# Antibody Fv substitutions against a Savagea macro domain-containing protein

Target, the macro domain-containing protein from Savagea: MIEYVNLDIFKSKADAIVNPVNTVGVMGAGLAKLFAERYPKMEKEYVQLCEDGKLRVGMLHWYESDDYWLVNFPTKAHYENLSKLAYIEAGLKTFVATYKNYPIESISFPQLGSGLGGLVWEDVRQLMERYLQDLPLHIYIHVPPFHDA

Starting Fv, numbered sequentially along each chain: VH: DVQLQESGPSLVKPSQTLSLTCSVTGDSVTSNIWSWIRKFPGNRLEYMGFVTPEGETYYNPSLKSRISITRDTSKNQYYLDLNSVTTEDTATYYCANGGFTYWGQGTLVTVSA VL: DIVLTQSPATLSVTPGNSVSLSCRASQSVSFLLHWYQQKSHESPRLLIKYADELLSGIPSRFSGSGSGTDFTLSINSVETEDFGMYFCQQKRDSPFTFGGGTKLEIK

Predicted structure:
């Protein structure tokens, strides 16, 4: 079941929250930077995995913090438009195949792959719904509120 | 057991392209992040860029798109191309893995007319 | 770019004495600070990663400390093979910048 919400992902009631990352080991900007500030031990493990070539597109990094399962989800690695959608699809396939290994009943996703030119949220949203809508999980997709200006 | 070795010309003329090869043994060029670093006269180190397992590249902005890093999976090699060189590009060039636990021995490239 | 300032630029020491080398970052790099040794005509060698994790095979007289912006490499009882250049590097943010180095030389 998918529910669209407009609250801060760090205020989620879900068991897990998804952090969009790259495969090179830098949580230096945007949402990833906020994750790094809140979860320094997770950041250290993520950096080590990237440096060792053990976190690549189509893999997921699950980390148990004090409050959430954190899921580092690579969305950046190659050829902007097609490669970004293909990377998101690869990660979603892995999520579907592996989420049952973790004790979660709910998960929060950000708008994967948005904020960089070339990806239309509607295309990403359709992809996410294709893989996630029939899962026996409570899935929250966090979207920004409408801006009055 | 991972070994890296740089090869290429030791002398390049200004305005030409500097081209170097890193040969990798003991690991695959598609299984890790592979980097280029250079050391200028006077002991200043500069991180130039890298290529990821997926083939994505990241370049130091100071190189202003003069840099290209590519690889050949059949030869297990990756490459540095630096366009439009000047005497300020004279340096010892190193290849290294993403964790910097393995380095090549370095190759000095002099840019001189 | 994150600027790393190493001090002193040169440190003269008699073997057997202990030393500390400083690296300061222009903004927080958290724990993502590494230390390298480079001897004459050799490649850099990673000594310490993540501020304080000593790599396998590096003598226990080396240690690292600090977080955020201020970092220290310590060598307890310097040996003759320790002389050379020492560099810090941050990997918090691209480009991954290096400090200017500290030369450790015999007194």
């Amino acid at each position: 079941m998918i529910e669209y919400v407009n609250l801060d992902i760090f205020k989620s009631k879900a068991d897990a929250i998804v952090n969009p990352v790259n495969t090179v080991g830098v949580m230096g900007a945007g949402l990833a930077k906020l994750f790094a500030e809140r979860y320094p031990k997770m950041e250290k493990e993520y950096v080590q995995l990237c440096e060792d070539g053990k976190l690549r597109v189509g893999m997921l990094h699950w980390y148990e913090s004090d409050d959430y399962w954190l899921v580092n989800f690579p969305t950046k690695a190659h050829y902007e438009n097609l490669s970004k959608l293909a990377y998101i699809e690869a990660g979603l396939k892995t999520f579907v195949a592996t989420y049952k290994n973790y004790p979660i009943e709910s998960i929060s996703f950000p708008q994967l792959g948005s904020g960089l030119g070339g990806l239309v949220w509607e295309d990403v949203r359709q992809l996410m719904e294709r893989y996630l809508q029939d899962l026996p999980l409570h899935i929250y997709i966090h979207v920004p509120p409408f801006h009055d200006a | 057991d991972v070994q890296l070795q740089e090869s290429g010309p030791s002398l390049v003329k200004p305005s030409q392209t500097l081209s170097l090869t890193c040969s990798v043994t003991g690991d695959s060029v598609t299984s890790n992040i592979w980097s280029w670093i250079r050391k200028f006269p006077g002991n200043r180190l500069e991180y130039m860029g890298f290529v990821t397992p997926e083939g994505e590249t990241y370049y130091n902005p100071s190189l202003k798109s003069r840099i290209s890093i590519t690889r050949d999976t059949s030869k297990n090699q990756y490459y540095l191309d630096l366009n439009s060189v000047t005497t300020e590009d004279t340096a010892t060039y190193y290849c290294a893995n993403g964790g910097f636990t393995y380095w090549g021995q370095g190759t000095l490239v002099t840019v001189s007319a | 770019d994150i600027v790393l300032t190493q001090s002193p630029a040169t440190l003269s020491v008699t073997p057997g004495n202990s030393v500390s080398l400083s690296c300061r970052a222009s903004q927080s790099v958290s724990f993502l600070l590494h230390w390298y040794q480079q001897k004459s005509h050799e490649s850099p060698r990673l000594l310490i990663k993540y501020a304080d994790e000593l790599l396998s095979g590096i003598p226990s007289r080396f240690s690292g400390s600090g977080s955020g912006t201020d970092f220290t490499l310590s060598i307890n009882s310097v040996e003759t093979e320790d002389f050379g250049m020492y560099f810090c590097q941050q990997k918090r943010d691209s480009p991954f910048t290096f400090g200017g180095g500290t030369k450790l030389e015999i007194k």

All structures and binding effects described here are computed predictions rather than measurements.

## 1. VL p.Phe31Tyr/p.Arg92Gln

VL Phe31 (CDR-L1) packs against target helix residues Glu43 and Lys44, and VL Arg92 (CDR-L3) forms a salt bridge with Glu43. For this pair, the predicted binding verdict is strongly unfavorable. No reliable pose emerges. Losing the charge pair may contribute, but the substitutions are not separated.

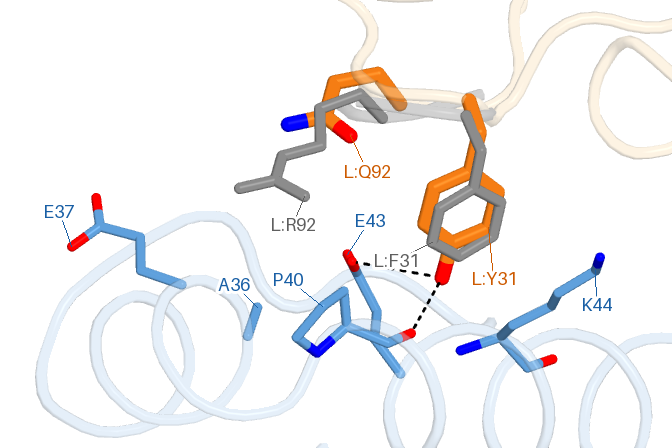
VL p.Phe31Tyr/p.Arg92Gln near target Glu43 and Lys44, with old side chains gray, new ones orange and target residues blue. These views use one predicted model apiece and draw its polar contacts as dashes; only those that persist from model to model count as bonds in the text.

## 2. VH p.Gly98Leu

VH Gly98 (CDR-H3) only grazes target Glu51. Following the substitution, the modelled complex is much more stable, and this candidate becomes the template. Leucine packs against target Val24 and Glu51, probably filling space that glycine leaves empty. VL Tyr50 also gains packing with Glu51, while VH Glu54 loses a hydrogen bond to the target Val57 backbone.

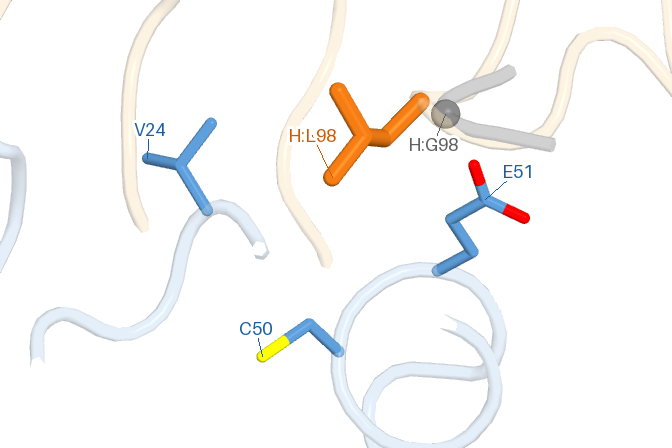
VH p.Gly98Leu with target Val24, Cys50 and Glu51.

## 3. VH p.Asn97Arg/p.Gly99Ile and VL p.Leu32Ala

VH Asn97 and Gly99 (CDR-H3) lie at the edge of target Glu51, and VL Leu32 (CDR-L1) packs on target Val47. The variant is predicted to be strongly affinity-reducing. Its placement is too uncertain to assign contacts, though crowding in CDR-H3 and lost hydrophobic packing are both plausible.

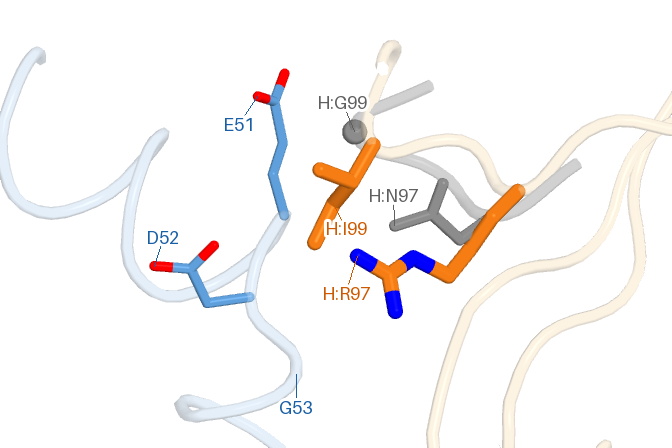
VH p.Asn97Arg/p.Gly99Ile with target Glu51, Asp52 and Gly53.

## 4. VL p.Arg92Tyr

This candidate changes only the arginine paired with target Glu43. Evaluated for its computed effect on binding, it is strongly unfavorable. Again no dependable pose is found. Tyrosine cannot replace the positive charge, which suggests that arginine helps anchor the Fv.

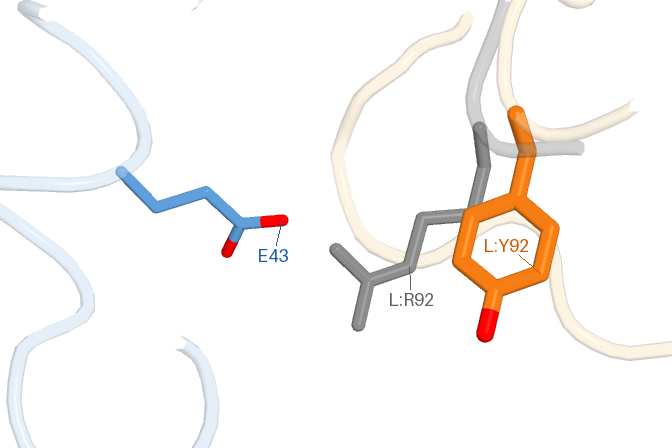
VL p.Arg92Tyr with target Glu43.

## 5. VH p.Thr30Ser/p.Asn32Arg/p.Gly99Ser

In CDR-H1, VH Thr30 brushes target Arg56 and VH Asn32 hydrogen-bonds to the target Gly53 backbone; VH Gly99 skims Glu51. The variant is expected to bind less tightly than the template. VH Ser30 remains peripheral and Ser99 packs on target Glu51, but VH Arg32 makes only marginal contact with Glu51 and Asp52. The missing backbone bond may matter, as may lost packing by VH Thr52 and VL Tyr50.

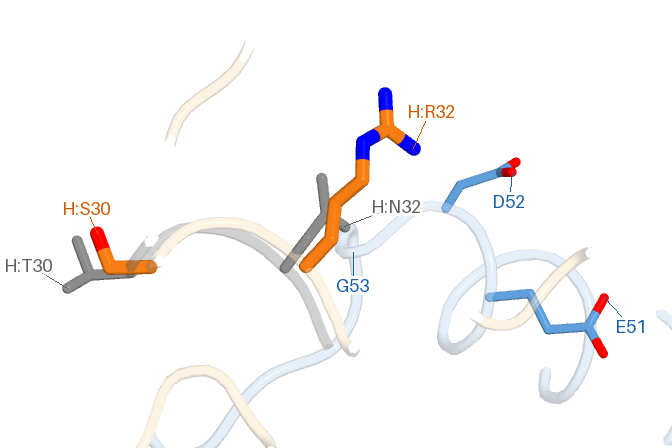
VH p.Thr30Ser/p.Asn32Arg with target Glu51, Asp52 and Gly53.

## 6. VH p.Thr52Ser and VL p.Asp93Gly/p.Ser94Leu

VH Thr52 (CDR-H2) packs on target Ala77. In CDR-L3, VL Asp93 has no consistent partner, while VL Ser94 packs against and hydrogen-bonds to target Tyr79. The combined change seems to help predicted binding and is carried forward.

VL Leu94 packs on Tyr79 and bonds to it through its own backbone, while VL Gly93 and VH Ser52 touch the target only lightly. Leucine against an aromatic ring may offset contacts lost by VH Glu54 and Glu56, although no substitution can be credited individually.

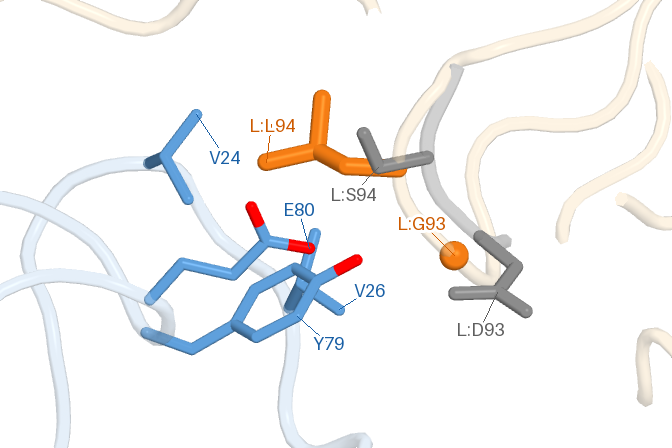
VL p.Asp93Gly/p.Ser94Leu with target Val26, Tyr79 and Glu80.

## 7. VH p.Pro53Gln

VH Pro53 (CDR-H2) rests on target loop residue Arg56. Looking at this substitution, the predicted verdict is neutral, and the template is kept. Glutamine retains the packing and hydrogen-bonds to the target Gly53 backbone, and VH Glu56 gains a bond to target Asn81. These additions may merely repay the cost of burying polar groups.

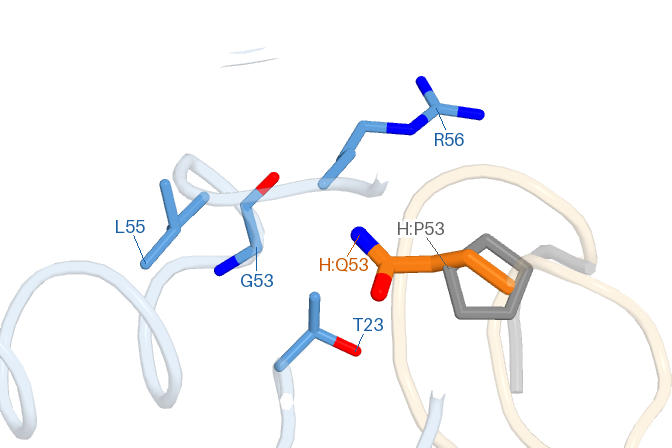
VH p.Pro53Gln with target Gly53 and Arg56.

## 8. VH p.Thr57Pro/p.Gly99Gln and VL p.Leu94Trp

The backbone of VH Thr57 (CDR-H2) hydrogen-bonds to target His78, VH Gly99 sits near Glu51, and VL Leu94 engages Tyr79. Following these substitutions, the modelled complex is far less stable.

VH Gln99 bonds to target Glu51 and Asp52, and VL Trp94 spreads across His78, Tyr79 and Glu80. However, VH Pro57, which lacks an amide hydrogen, makes no lasting contact, and VH Ile33, Glu54 and Glu56 lose packing. These losses may outweigh the gains.

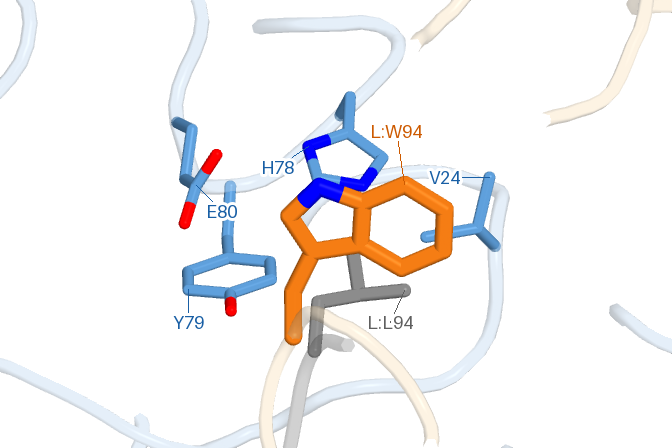
VL p.Leu94Trp with target His78, Tyr79 and Glu80.

## 9. VH p.Ile33Leu and VL p.Tyr50Asp

VH Ile33 (CDR-H1) packs on target Val24. VL Tyr50 (CDR-L2) covers target helix residues Lys44, Val47 and Gln48, with hydrogen bonds to Gln48 and Glu51. The pair is predicted to reduce affinity. VH Leu33 keeps the Val24 contact, but VL Asp50 scarcely reaches Lys44. Losing the ring is the likelier cost, despite a new salt bridge from VL Lys49 to Glu51.

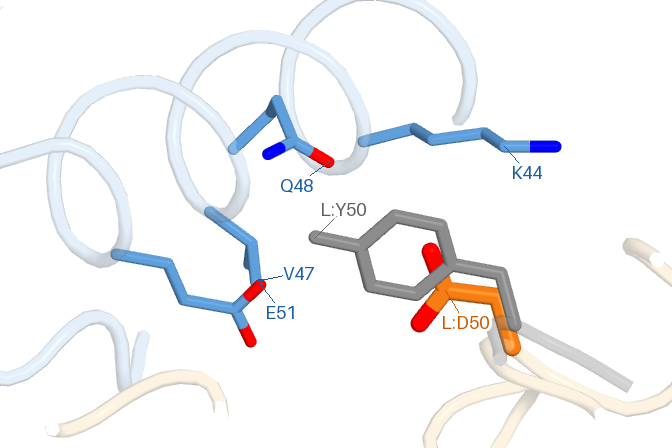
VL p.Tyr50Asp with target Lys44, Val47, Gln48 and Glu51.

## 10. VH p.Tyr58Glu/p.Gly99Asp

VH Tyr58 (CDR-H2) lies against target His78 and Glu80, and VH Gly99 borders Glu51. The computed call on binding is strongly unfavorable. Both new residues make some packing contact, but VH Glu58 sits close to target Glu80, and VH Asp99 close to Glu51 and Asp52. Charge repulsion is a likely cause, and VH Leu98 also loses its contact with target Val24.

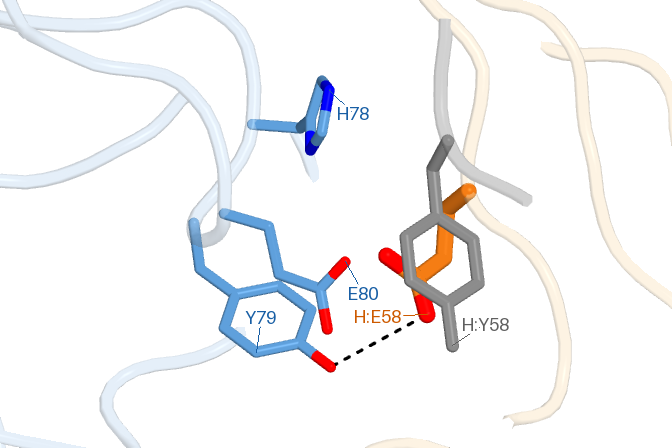
VH p.Tyr58Glu with target His78, Tyr79 and Glu80.

## 11. VL p.Arg92Tyr/p.Leu94Ser

In the current template, VL Arg92 hydrogen-bonds to the target Met27 backbone, and VL Leu94 packs on Tyr79. The variant is expected to bind less tightly. VL Ser94 keeps the Tyr79 contacts and adds a bond to target Glu80, whereas VL Tyr92 makes only glancing contacts. Together with candidate 4, this points to the missing arginine, though serine may contribute.

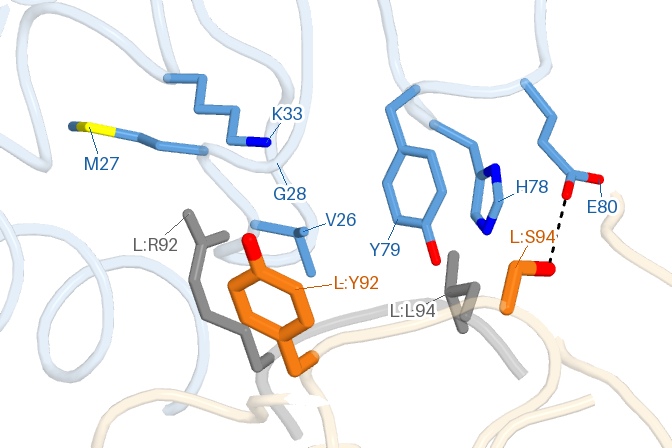
VL p.Arg92Tyr/p.Leu94Ser with target Met27, Tyr79 and Glu80.

## 12. VH p.Glu56Arg and VL p.Phe31Leu/p.Arg92Trp

VH Glu56 (CDR-H2) packs on target Ala77, pairs with Lys84 and hydrogen-bonds to Tyr87. VL Phe31 lies on target Glu43 and Lys44, and VL Arg92 bonds to Met27. The change seems to hurt predicted binding severely.

VH Arg56 keeps the Tyr87 bond but puts a positive charge beside Lys84. VL Leu31 only brushes target Pro40, and VL Trp92 packs on Gly28 and Lys33 without the Met27 bond. Any of the three could contribute.

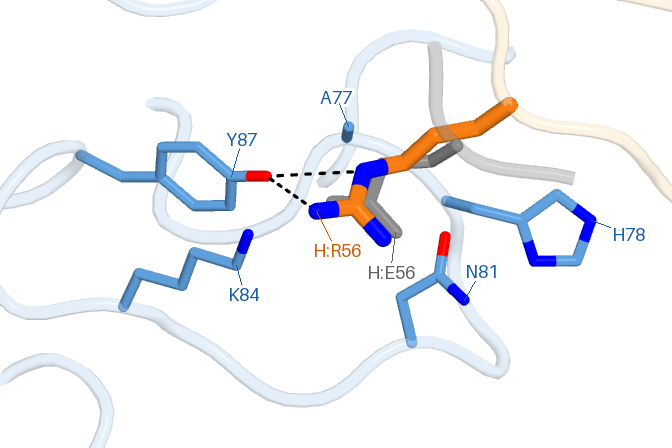
VH p.Glu56Arg with target Ala77, Lys84 and Tyr87.

## 13. VL p.Lys49Glu

Framework residue VL Lys49 hydrogen-bonds to target Gln48. For this charge reversal, the predicted verdict is unfavorable. Glutamate loses the bond and approaches target Glu51, so repulsion from the acidic helix is a reasonable explanation.

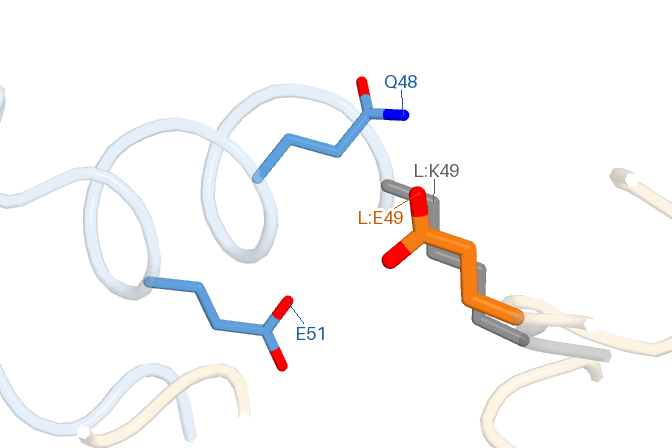
VL p.Lys49Glu with target Gln48 and Glu51.

## 14. VH p.Ser31His/p.Glu54Trp/p.Glu56Tyr

VH Ser31 (CDR-H1) skirts target Gly53 and Arg56. In CDR-H2, VH Glu54 packs on target Val57, and VH Glu56 pairs with Lys84. Following the substitutions, the modelled complex is much less stable.

VH His31 stays peripheral, VH Trp54 packs on target Thr23 and Arg56, and VH Tyr56 packs broadly while hydrogen-bonding to Lys84 and Tyr87. The salt bridge disappears, as does packing by VH Pro53. Acidic residues may suit this region near Arg56 and Lys84 better than bulky rings.

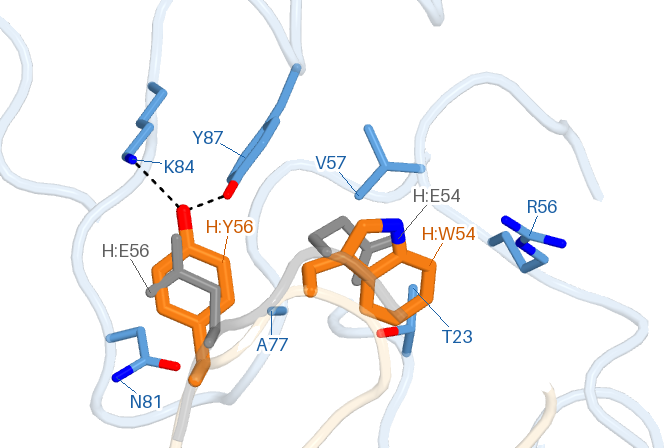
VH p.Glu54Trp/p.Glu56Tyr with target Arg56, Val57, Lys84 and Tyr87.

## 15. VH p.Asn32Leu and VL p.Leu94Ala

VH Asn32 lightly contacts target Glu51 in this template, and VL Leu94 packs on Tyr79. The variant is predicted to be affinity-reducing. VL Ala94 retains the backbone bond to Tyr79 but loses the packing. VH Leu32 meets charged target Asp52, and VH Leu98 loses its packing on Glu51. Reduced packing at either site could explain the decline.

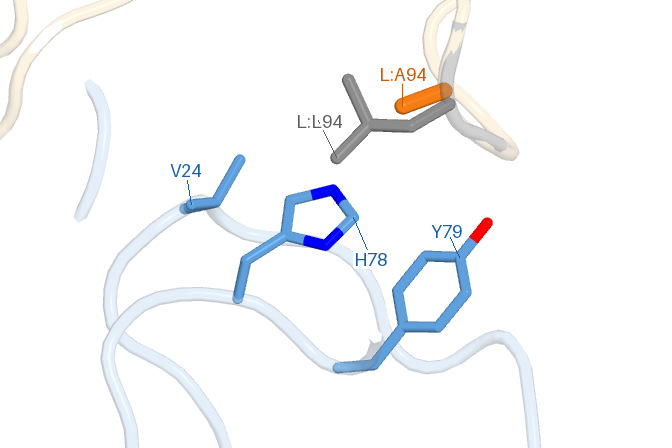
VL p.Leu94Ala with target Val24, His78 and Tyr79.

## 16. VH p.Ile33Thr and VL p.Tyr50Phe

VH Ile33 contacts target Val24, while VL Tyr50 packs along the target helix and hydrogen-bonds to Gln48 and Glu51. Evaluated for computed binding, the pair is favorable and becomes the template.

VH Thr33 makes little contact with Val24. VL Phe50 still packs on target Lys44 and Val47, VL Lys49 forms a salt bridge with Glu51, and VL Phe31 gains Pro40. Candidate 9 gains the same bridge yet fares worse, suggesting that the ring matters more than its hydroxyl. Neither substitution is tested alone.

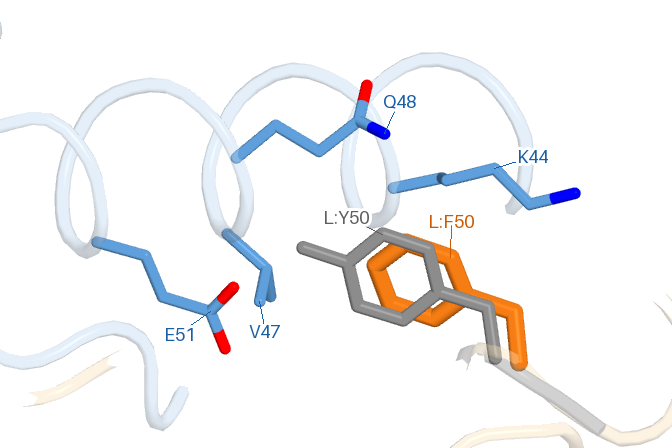
VL p.Tyr50Phe with target Lys44, Val47, Gln48 and Glu51.

## Final design and target preferences

Candidate 16 is the best overall, carrying VH p.Ile33Thr/p.Thr52Ser/p.Gly98Leu and VL p.Tyr50Phe/p.Asp93Gly/p.Ser94Leu. Its interface is modelled with confidence, and its predicted binding is far better than that of the starting Fv.

Final sequence: VH: DVQLQESGPSLVKPSQTLSLTCSVTGDSVTSNTWSWIRKFPGNRLEYMGFVSPEGETYYNPSLKSRISITRDTSKNQYYLDLNSVTTEDTATYYCANLGFTYWGQGTLVTVSA VL: DIVLTQSPATLSVTPGNSVSLSCRASQSVSFLLHWYQQKSHESPRLLIKFADELLSGIPSRFSGSGSGTDFTLSINSVETEDFGMYFCQQKRGLPFTFGGGTKLEIK

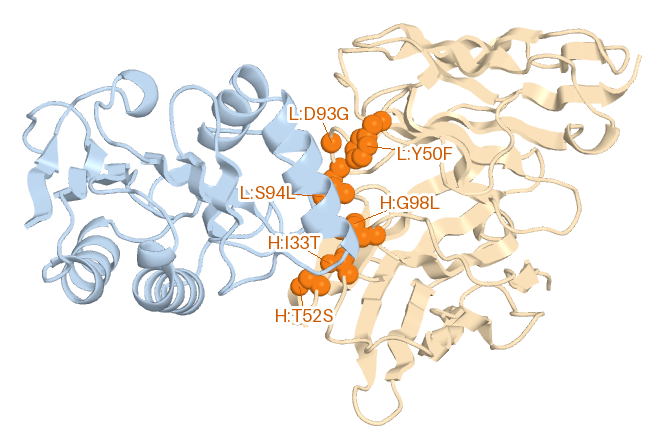
The final complex, with the target pale blue, the binder pale orange and side chains that differ from the start as orange spheres.

The predictions favor a hydrophobic side chain at VH 98, where leucine contacts target Val24, Cys50 and Glu51 and gives the only gain traced to a single substitution. Along the target helix, they favor aromatic rings at VL 31 and 50, with VL Arg92 opposite Glu43 and VL Lys49 opposite Glu51. The final model also pairs VL Lys91 with Glu51 and VL Glu53 with Lys44, although neither binder position is varied.

On the target loops, the preferred arrangement has VL Leu94 against Tyr79, VH Tyr58 against His78 and Glu80, an intact backbone bond from VH Thr57 to His78, and VH Glu56 paired with Lys84. Most of this evidence comes from combined substitutions.

The predictions argue against replacing VL Arg92, or placing acids near target Glu51, Asp52 or Glu80, or a base near Lys84. Every candidate that enlarges VH Gly99 also fares worse, though always alongside other changes. Extra hydrogen bonds or larger rings are not favored when they come at the expense of existing packing and charge pairs.